Researcher: The target is a bacterial peptidyl-prolyl cis-trans isomerase: MSTISDVSSKAFTQNPYNQGIKNAAEGKKFLEENKHKSEVETTESGLQYKVIKKGSGRNPKASDEVEVHYRGTLLNGQEFDSSYQRNKSTTFKLDQVIAGWTEGLQKMSKGSKFEFYIPPELAYGKMGTMGKIGPNATLIFEVELLDIKH

The starting nanobody, numbered sequentially like the target, is: QVQLVESGGGLAQAGGSLRLSCAASGRSLDEFDMAWFRQPPGKEREFVAAGSSDGDSTYYADSVKGRFTISRDNAKNTVYLQMNSLKPEDTAVYYCAAKIILSRLGLEDFHYWGQGTQVTVSS

The predicted pose of the binder on its target:
Amino acid sequence: MSTISDVSSKAFTQNPYNQGIKNAAEGKKFLEENKHKSEVETTESGLQYKVIKKGSGRNPKASDEVEVHYRGTLLNGQEFDSSYQRNKSTTFKLDQVIAGWTEGLQKMSKGSKFEFYIPPELAYGKMGTMGKIGPNATLIFEVELLDIKH
Amino acid sequence: QVQLVESGGGLAQAGGSLRLSCAASGRSLDEFDMAWFRQPPGKEREFVAAGSSDGDSTYYADSVKGRFTISRDNAKNTVYLQMNSLKPEDTAVYYCAAKIILSRLGLEDFHYWGQGTQVTVSS
């Protein structure tokens, strides 16, 4: 009878209470340990990153489009997205993506490759996504910056 | 930047079936989470079904679960909604929607919308 009015809250709930608590605890532990590695930088927002390959030239601004190859995984190693699997680079407007990307890619120059460790506050938070990313998930991205389009 | 065109709507009898199509152009569907919404007469638009960009995760409103199936065919750049066991309360304009992957948009917000296709289910 009233099932239609209930749809939005139930249909998008892919975040069991226990999963969110577990993800938050594992993420906090991982990030606390990871920030002490010599090659890892931590920014004021809590974003962590490691430079894998240096590039050259200027960095993108938040208003730019960026062309990337990337791979995203959960802390357990499960891959949730990859442009390499699609065999095709992807272009994003940098101000339309998750906050960790918006901040992180501005530290990259063309040709560089970084690994990002993104706390949920800078990604999908308590809600997660409709895909494989659950509530309070910390994400790991490998990102290769191929081009900057101003 | 992606354009979405729904088709396959029409008149059905209660207990019947319809298959809606959402053809995309401009960009590949593998770069988007896809969803179907509907707007019943005189009511607000409501969620029906969603599928993740990789095709592995699907979600359904309770009112359609077990009766409707979202699927995609990346080779045809098309998303489908198979509607079985139709009921008069399924009468609505059905909309296809797409959300860019890695988007900062909330779960129920989508970037791109089709024009809609009418589904009418008579008793």
């Amino acid at each position: 009878m009233s099932t239609i009015s209930d749809v939005s809250s139930k249909a998008f709930t892919q975040n069991p209470y226990n999963q969110g608590i577990k993800n938050a605890a594992e993420g906090k532990k991982f990030l606390e340990e990871n920030k002490h590695k010599s090659e890892v930088e931590t920014t004021e927002s809590g974003l962590q990153y490691k430079v894998i390959k240096k590039g050259s030239g200027r960095n993108p601004k938040a208003s730019d489009e960026v062309e990337v190859h990337y791979r995203g995984t959960l802390l357990n190693g499960q891959e949730f997205d990859s442009s390499y699997q699609r065999n095709k680079s992807t272009t994003f407007k940098l101000d339309q993506v998750i906050a960790g990307w918006t901040e992180g890619l501005q530290k990259m120059s063309k040709g560089s490759k970084f690994e990002f460790y993104i706390p949920p506050e800078l990604a999908y938070g308590k809600m997660g996504t409709m895909g494989k990313i659950g509530p309070n998930a910390t994400l790991i991205f490998e990102v290769e910056l191929l081009d900057i389009k101003h | 930047q992606v354009q979405l065109v729904e088709s396959g709507g029409g008149l059905a009898q209660a207990g019947g079936s319809l298959r809606l199509s959402c053809a995309a152009s401009g960009r590949s569907l593998d770069e988007f989470d896809m969803a179907w919404f509907r707007q019943p007469p005189g009511k607000e638009r409501e969620f029906v079904a969603a599928g993740s960009s990789d095709g592995d995760s699907t979600y359904y409103a309770d009112s359609v679960k077990g009766r409707f199936t979202i699927s995609r065919d990346n080779a045809k750049n098309t998303v489908y909604l198979q509607m079985n066991s139709l009921k008069p309360e399924d009468t609505a304009v059905y909309y296809c929607a797409a959300k860019i992957i890695l988007s900062r948009l909330g779960l129920e917000d989508f970037h791109y919308w089709g024009q809609g296709t009418q589904v009418t289910v008579s008793s």

Modeller: All structures and effects here are computed predictions, and none has been tested experimentally.

Researcher: How would you classify the predicted effect of L102W, in the binder's CDR3, on affinity?

Modeller: Strongly detrimental, so the parent sequence stays. L102 nestles among the target's aromatic Y70, F92, W101 and F141, while its backbone hydrogen-bonds to target I98 and Y124. The mutant has no reliable docking position, perhaps because tryptophan is too bulky for this pocket.

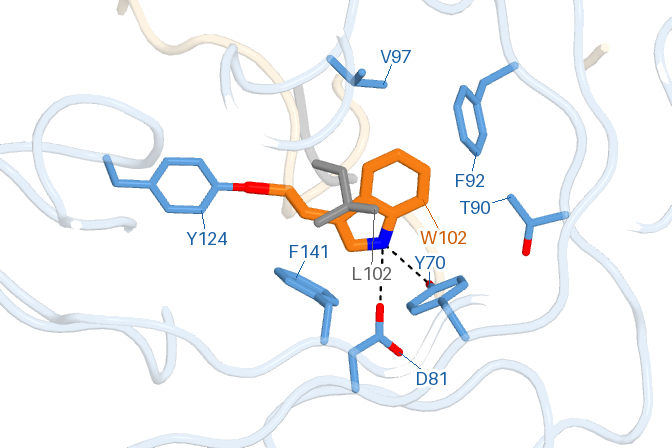
L102W beside target Y70, F92 and F141, with the old side chain gray, the new one orange and target residues blue. Here and below, any dashes link polar atoms that lie close in one sampled model; the discussion ignores those that don't recur across predictions.

Researcher: Is Y59F, in CDR2, expected to enhance or reduce affinity?

Modeller: Expected to do neither, and it isn't kept. Tyrosine rests on target M130 and hydrogen-bonds to its backbone. Phenylalanine loses that bond but keeps the packing and adds target F12, suggesting that the hydroxyl is dispensable.

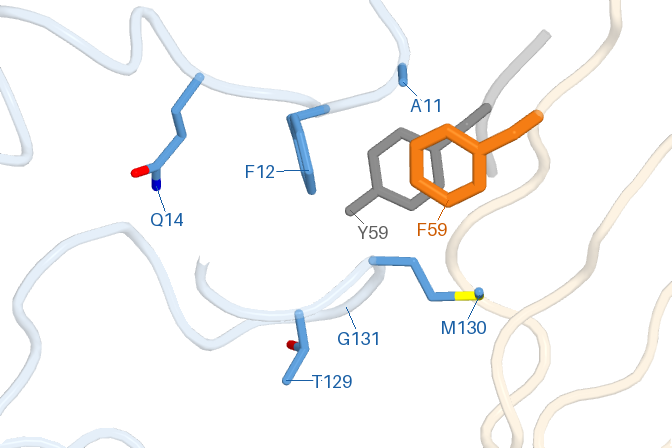
Y59F near target F12 and M130.

Researcher: Would I101P, in CDR3, tighten or loosen the grip on the target?

Modeller: Loosen it greatly, by the prediction, so it is dropped. I101 lies against target F92, and with proline no convincing complex forms. Proline shortens the hydrophobic reach and restricts the backbone just before binder L102; either could matter.

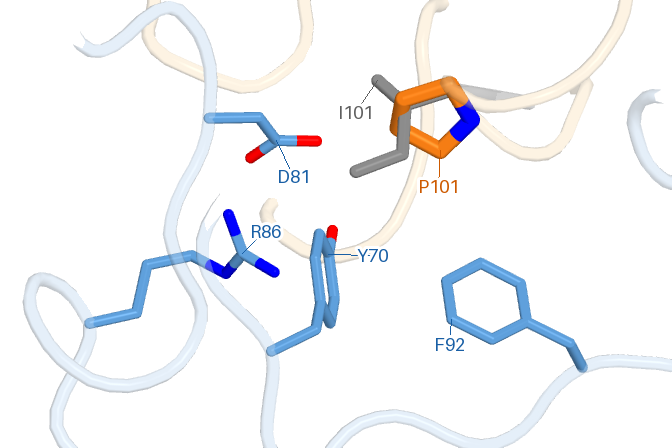
I101P near target Y70 and F92.

Researcher: Is S28T, in CDR1, predicted to be enhancing, neutral or detrimental?

Modeller: Enhancing, and this mutant becomes the parent sequence. Serine only grazes target K88, whereas threonine hydrogen-bonds to it. Both have a hydroxyl, so threonine's extra methyl may help orient it toward the lysine.

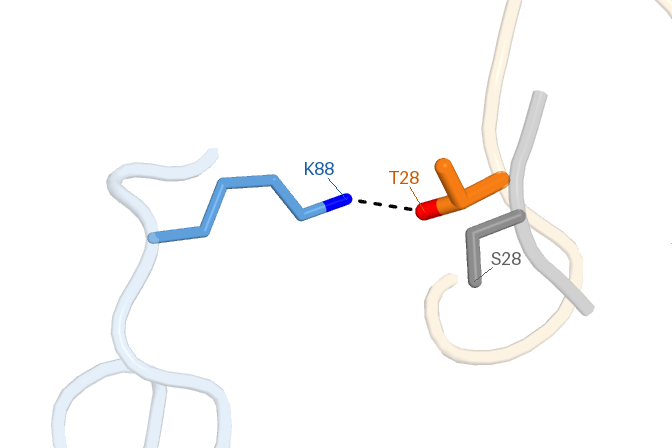
S28T beside target K88.

Researcher: What is expected of affinity with R104I/E108V, both in CDR3?

Modeller: A steep predicted fall, and both edits are discarded. R104 hydrogen-bonds to the target backbone at D95, Q96 and V97, and to target T102, while E108 has no lasting contact. The mutant finds no dependable pose. Isoleucine cannot replace arginine's side-chain bonds, a plausible cause, though the edits aren't separated.

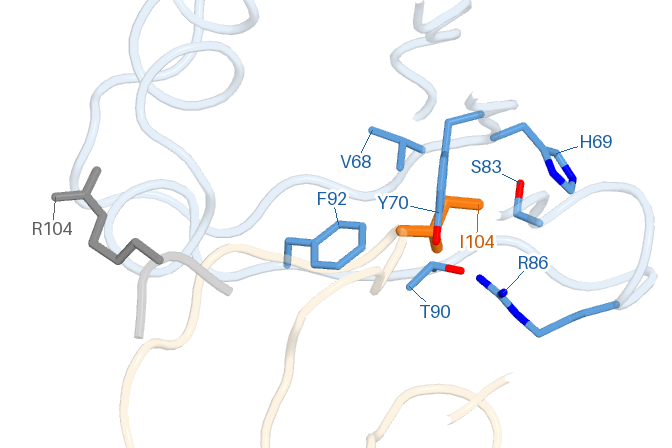
R104I, with the mutant laid onto the earlier design's pose, shown with target Y70, R86 and F92.

Researcher: Would L102F/S103D, in the same loop, tighten or loosen the grip?

Modeller: The prediction is far looser, with no settled pose, so the parent sequence stands. L102 occupies the aromatic pocket, and S103 skims target Q96, V97, I98 and Y124. A larger ring might crowd the pocket, and aspartate might be costly to shield from water, but this pair cannot apportion the blame.

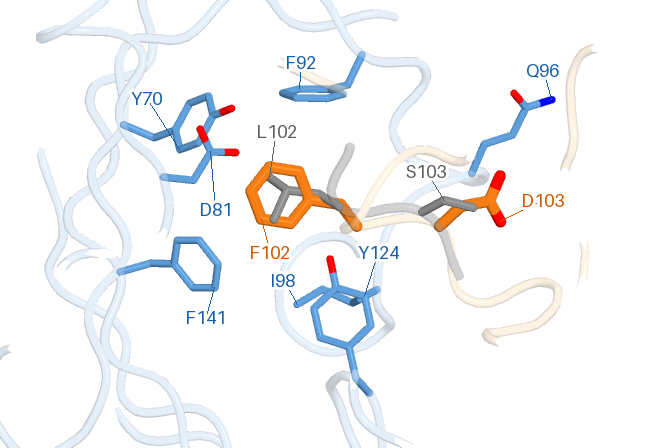
L102F/S103D near target Y70, F92, Q96 and I98.

Researcher: How does L102V classify for predicted affinity?

Modeller: Detrimental, so leucine stays. Valine still touches target Y70, F92 and W101 and keeps the backbone bond to I98, but loses F141 and the bond to Y124. Neighbouring binder I101 picks up a Y124 bond while leaving F92. Valine is probably too short to fill the pocket.

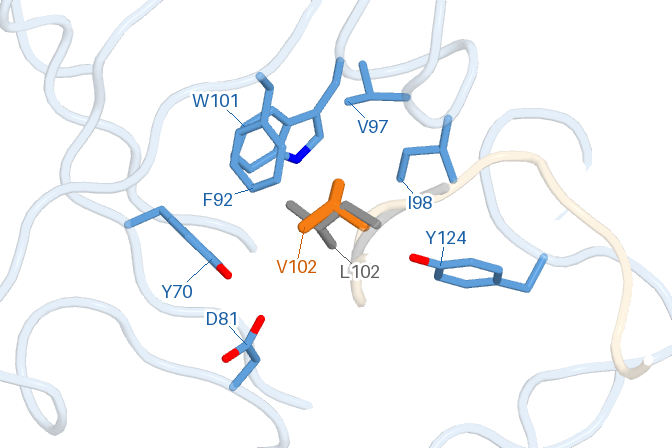
L102V among target Y70, F92, I98 and W101.

Researcher: Is Y59G/R104L, spanning CDR2 and CDR3, expected to raise or lower affinity?

Modeller: Expected to lower it sharply, and neither edit is retained. No credible complex emerges. Glycine removes the side chain lying on target M130, and leucine cannot make arginine's side-chain bonds around target D95 and T102. Either loss, or both, could be responsible.

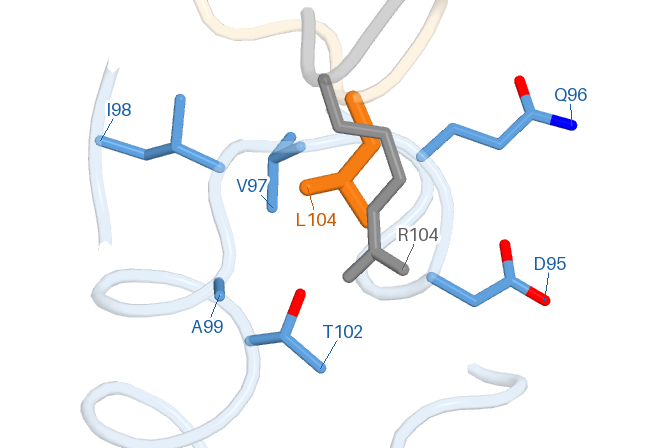
R104L near target D95, Q96, V97 and T102.

Researcher: Would T28M/Y59M, in CDR1 and CDR2, tighten or loosen the hold?

Modeller: Likely neither, in the prediction, so the parent sequence is unchanged. M28 gives up the hydrogen bond to target K88, although binder E31 now packs against that lysine. M59 still covers target M130, without the backbone bond. Hydrophobic contact may suffice at 59, and the bond at 28 seems not to be essential, though opposing effects could be cancelling.

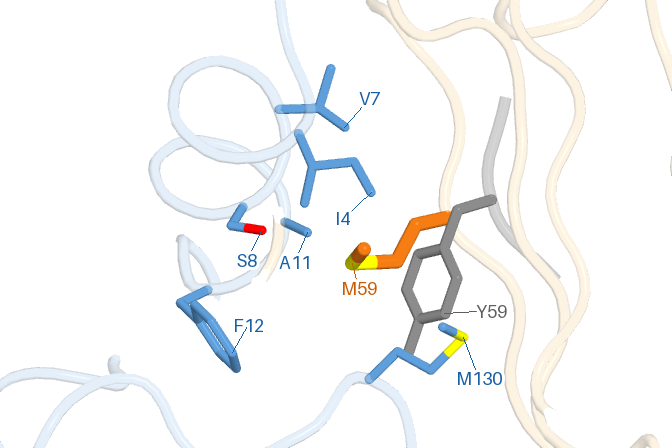
Y59M near target V7, F12 and M130.

Researcher: Which class does the model assign F110L, in CDR3?

Modeller: Strongly detrimental to predicted affinity, and it is set aside. F110 only brushes target M130, yet the mutant has no reliable pose. The contacts don't explain this; the ring may support CDR3's own shape.

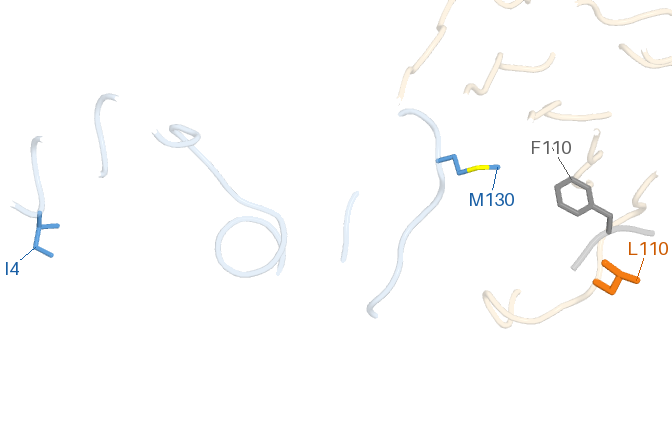
F110L near target I4 and M130.

Researcher: Is S52T, in CDR2, expected to enhance or reduce affinity?

Modeller: Expected to enhance it, and it joins S28T in the parent sequence. Serine hardly reaches target M130 and G131, while threonine packs against M130. Its methyl plausibly suits that nonpolar side chain. The gain comes even though binder A50 loses its M130 contact, binder Y59 its bond to M130, and binder L102 its bond to target Y124.

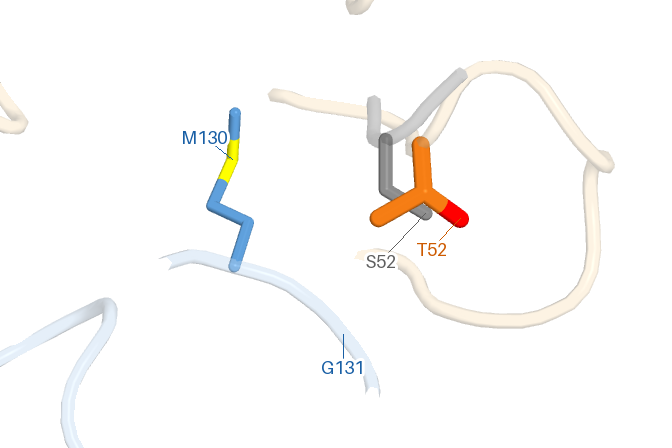
S52T beside target M130 and G131.

Researcher: Would L102F by itself tighten or loosen the grip?

Modeller: Loosen it, the model predicts, so it isn't adopted. Phenylalanine keeps target Y70, W101 and F141, adds F80 and D81, and regains the backbone bond to Y124, but loses F92. New contacts need not mean a better fit. With valine and tryptophan also worse, the pocket appears to prefer leucine's size and shape.

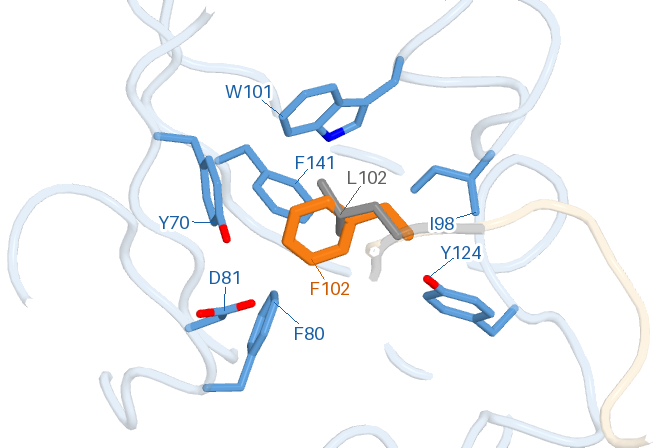
L102F among target Y70, F80, W101 and F141.

Researcher: Is I101G enhancing, neutral or detrimental in the model?

Modeller: Severely detrimental to predicted affinity, so isoleucine remains. Glycine removes the side chain resting on target F92, and no trustworthy pose results. Since rigid proline and flexible glycine both fare badly, the shared cause may be the loss of isoleucine's hydrophobic bulk.

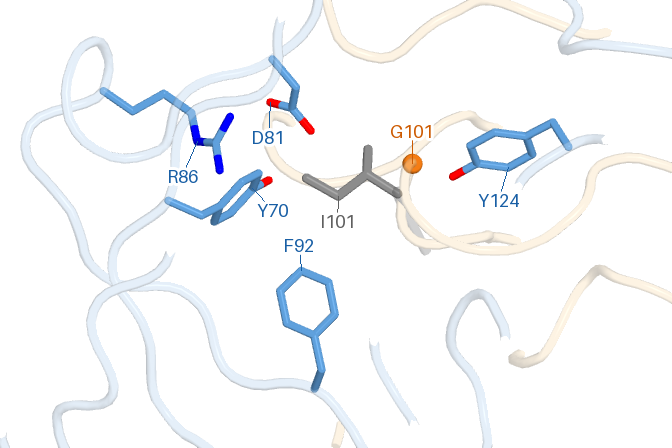
I101G near target Y70 and F92.

Researcher: Should D30Y/R104V, in CDR1 and CDR3, be expected to raise or lower affinity?

Modeller: Expected to lower it greatly, with no convincing docking, and both are rejected. D30 leans on target R86 and forms a salt bridge with target K88, which tyrosine cannot do. Valine lacks R104's hydrogen-bonding side chain. Every hydrophobic replacement of R104 fares badly, which suggests arginine matters, but each comes with a second edit.

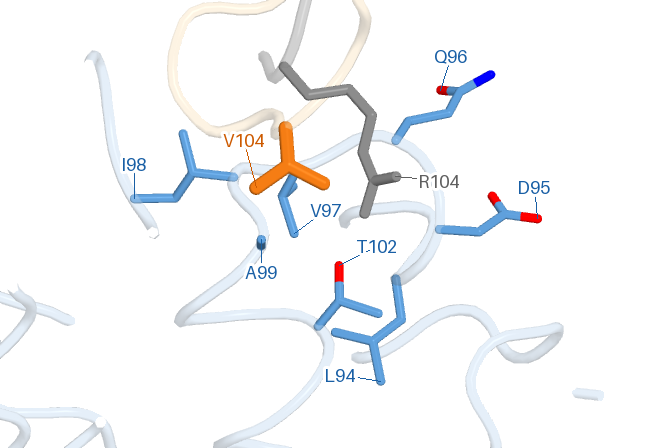
R104V, with the mutant laid onto the earlier design's pose, near target D95, Q96, V97 and T102.

Researcher: Would E108D/Y112S, both in CDR3, tighten or loosen the grip?

Modeller: Tighten it, as predicted, and both enter the parent sequence. E108 makes only glancing contact with target S8 and S9. D108 packs against target T3 and I4, and hydrogen-bonds to the backbone of I4 and S5 and to S5's side chain. Binder framework residue F47 also gains target S2, T3 and I4. A short carboxylate suits the exposed backbone NH groups at the start of a helix, which may explain the gain. Position 112 has no persistent contact either way, but an indirect contribution can't be excluded.

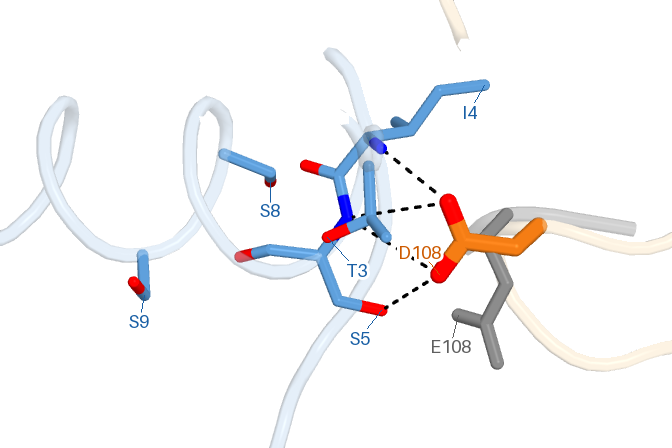
E108D near target T3, I4 and S5.

Researcher: How would you classify the predicted effect of L107R, in CDR3?

Modeller: Detrimental, so it isn't carried forward. Leucine packs against target I4, S5 and T129. Arginine keeps T129, reaches target F12 and hydrogen-bonds to the backbone of target M127, but leaves I4 and S5. Binder D108 also loses its packing on target T3. The new bond apparently doesn't repay the lost contact with the target's N-terminus.

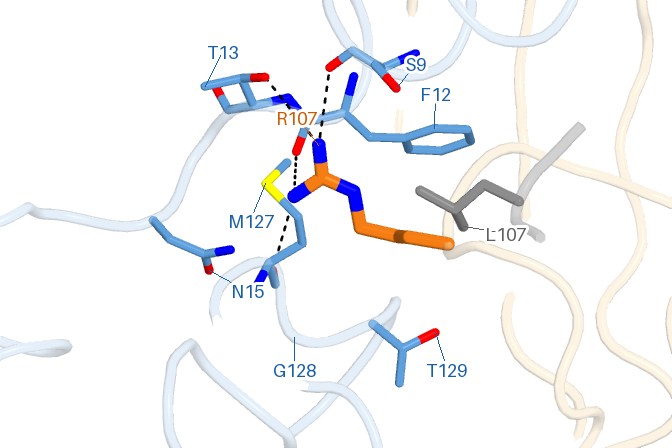
L107R near target F12, M127 and T129.

Researcher: Which design is best overall?

Modeller: The one carrying S28T/S52T/E108D/Y112S, which is predicted to be far better than the start and has a confidently modelled interface: QVQLVESGGGLAQAGGSLRLSCAASGRTLDEFDMAWFRQPPGKEREFVAAGTSDGDSTYYADSVKGRFTISRDNAKNTVYLQMNSLKPEDTAVYYCAAKIILSRLGLDDFHSWGQGTQVTVSS

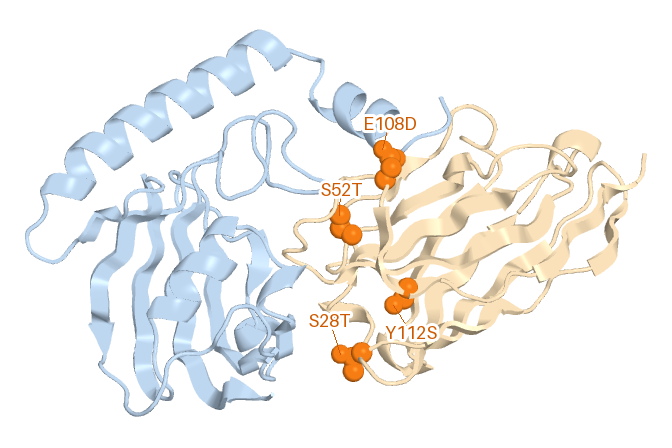
The final complex, with the target pale blue, the binder pale orange and side chains that differ from the start as orange spheres.

Researcher: What does this target want from a binder?

Modeller: The predictions favor a conserved CDR3 core: leucine at 102 in the pocket formed by target Y70, F92, W101 and F141, and isoleucine at 101 against target F92. They also favor keeping F110, hydrophobic L107 and, on less direct evidence, R104 with its bonds to the target's D95–V97 backbone and T102.

Around that core, they favor small side chains: threonine at 28 by target K88, threonine at 52 against target M130, and aspartate at 108 by the target's N-terminal helix, though that edit appears only alongside Y112S. Binder D30 and E31 pair with target K88, and binder D54 and D56 with target K132, so acidic residues look appropriate there, although none is varied alone. Position 59 appears to accept tyrosine, phenylalanine or methionine against target M130.

The predictions argue against resizing L102, putting glycine or proline at 101, arginine at 107 or leucine at 110, and probably against making 104 hydrophobic.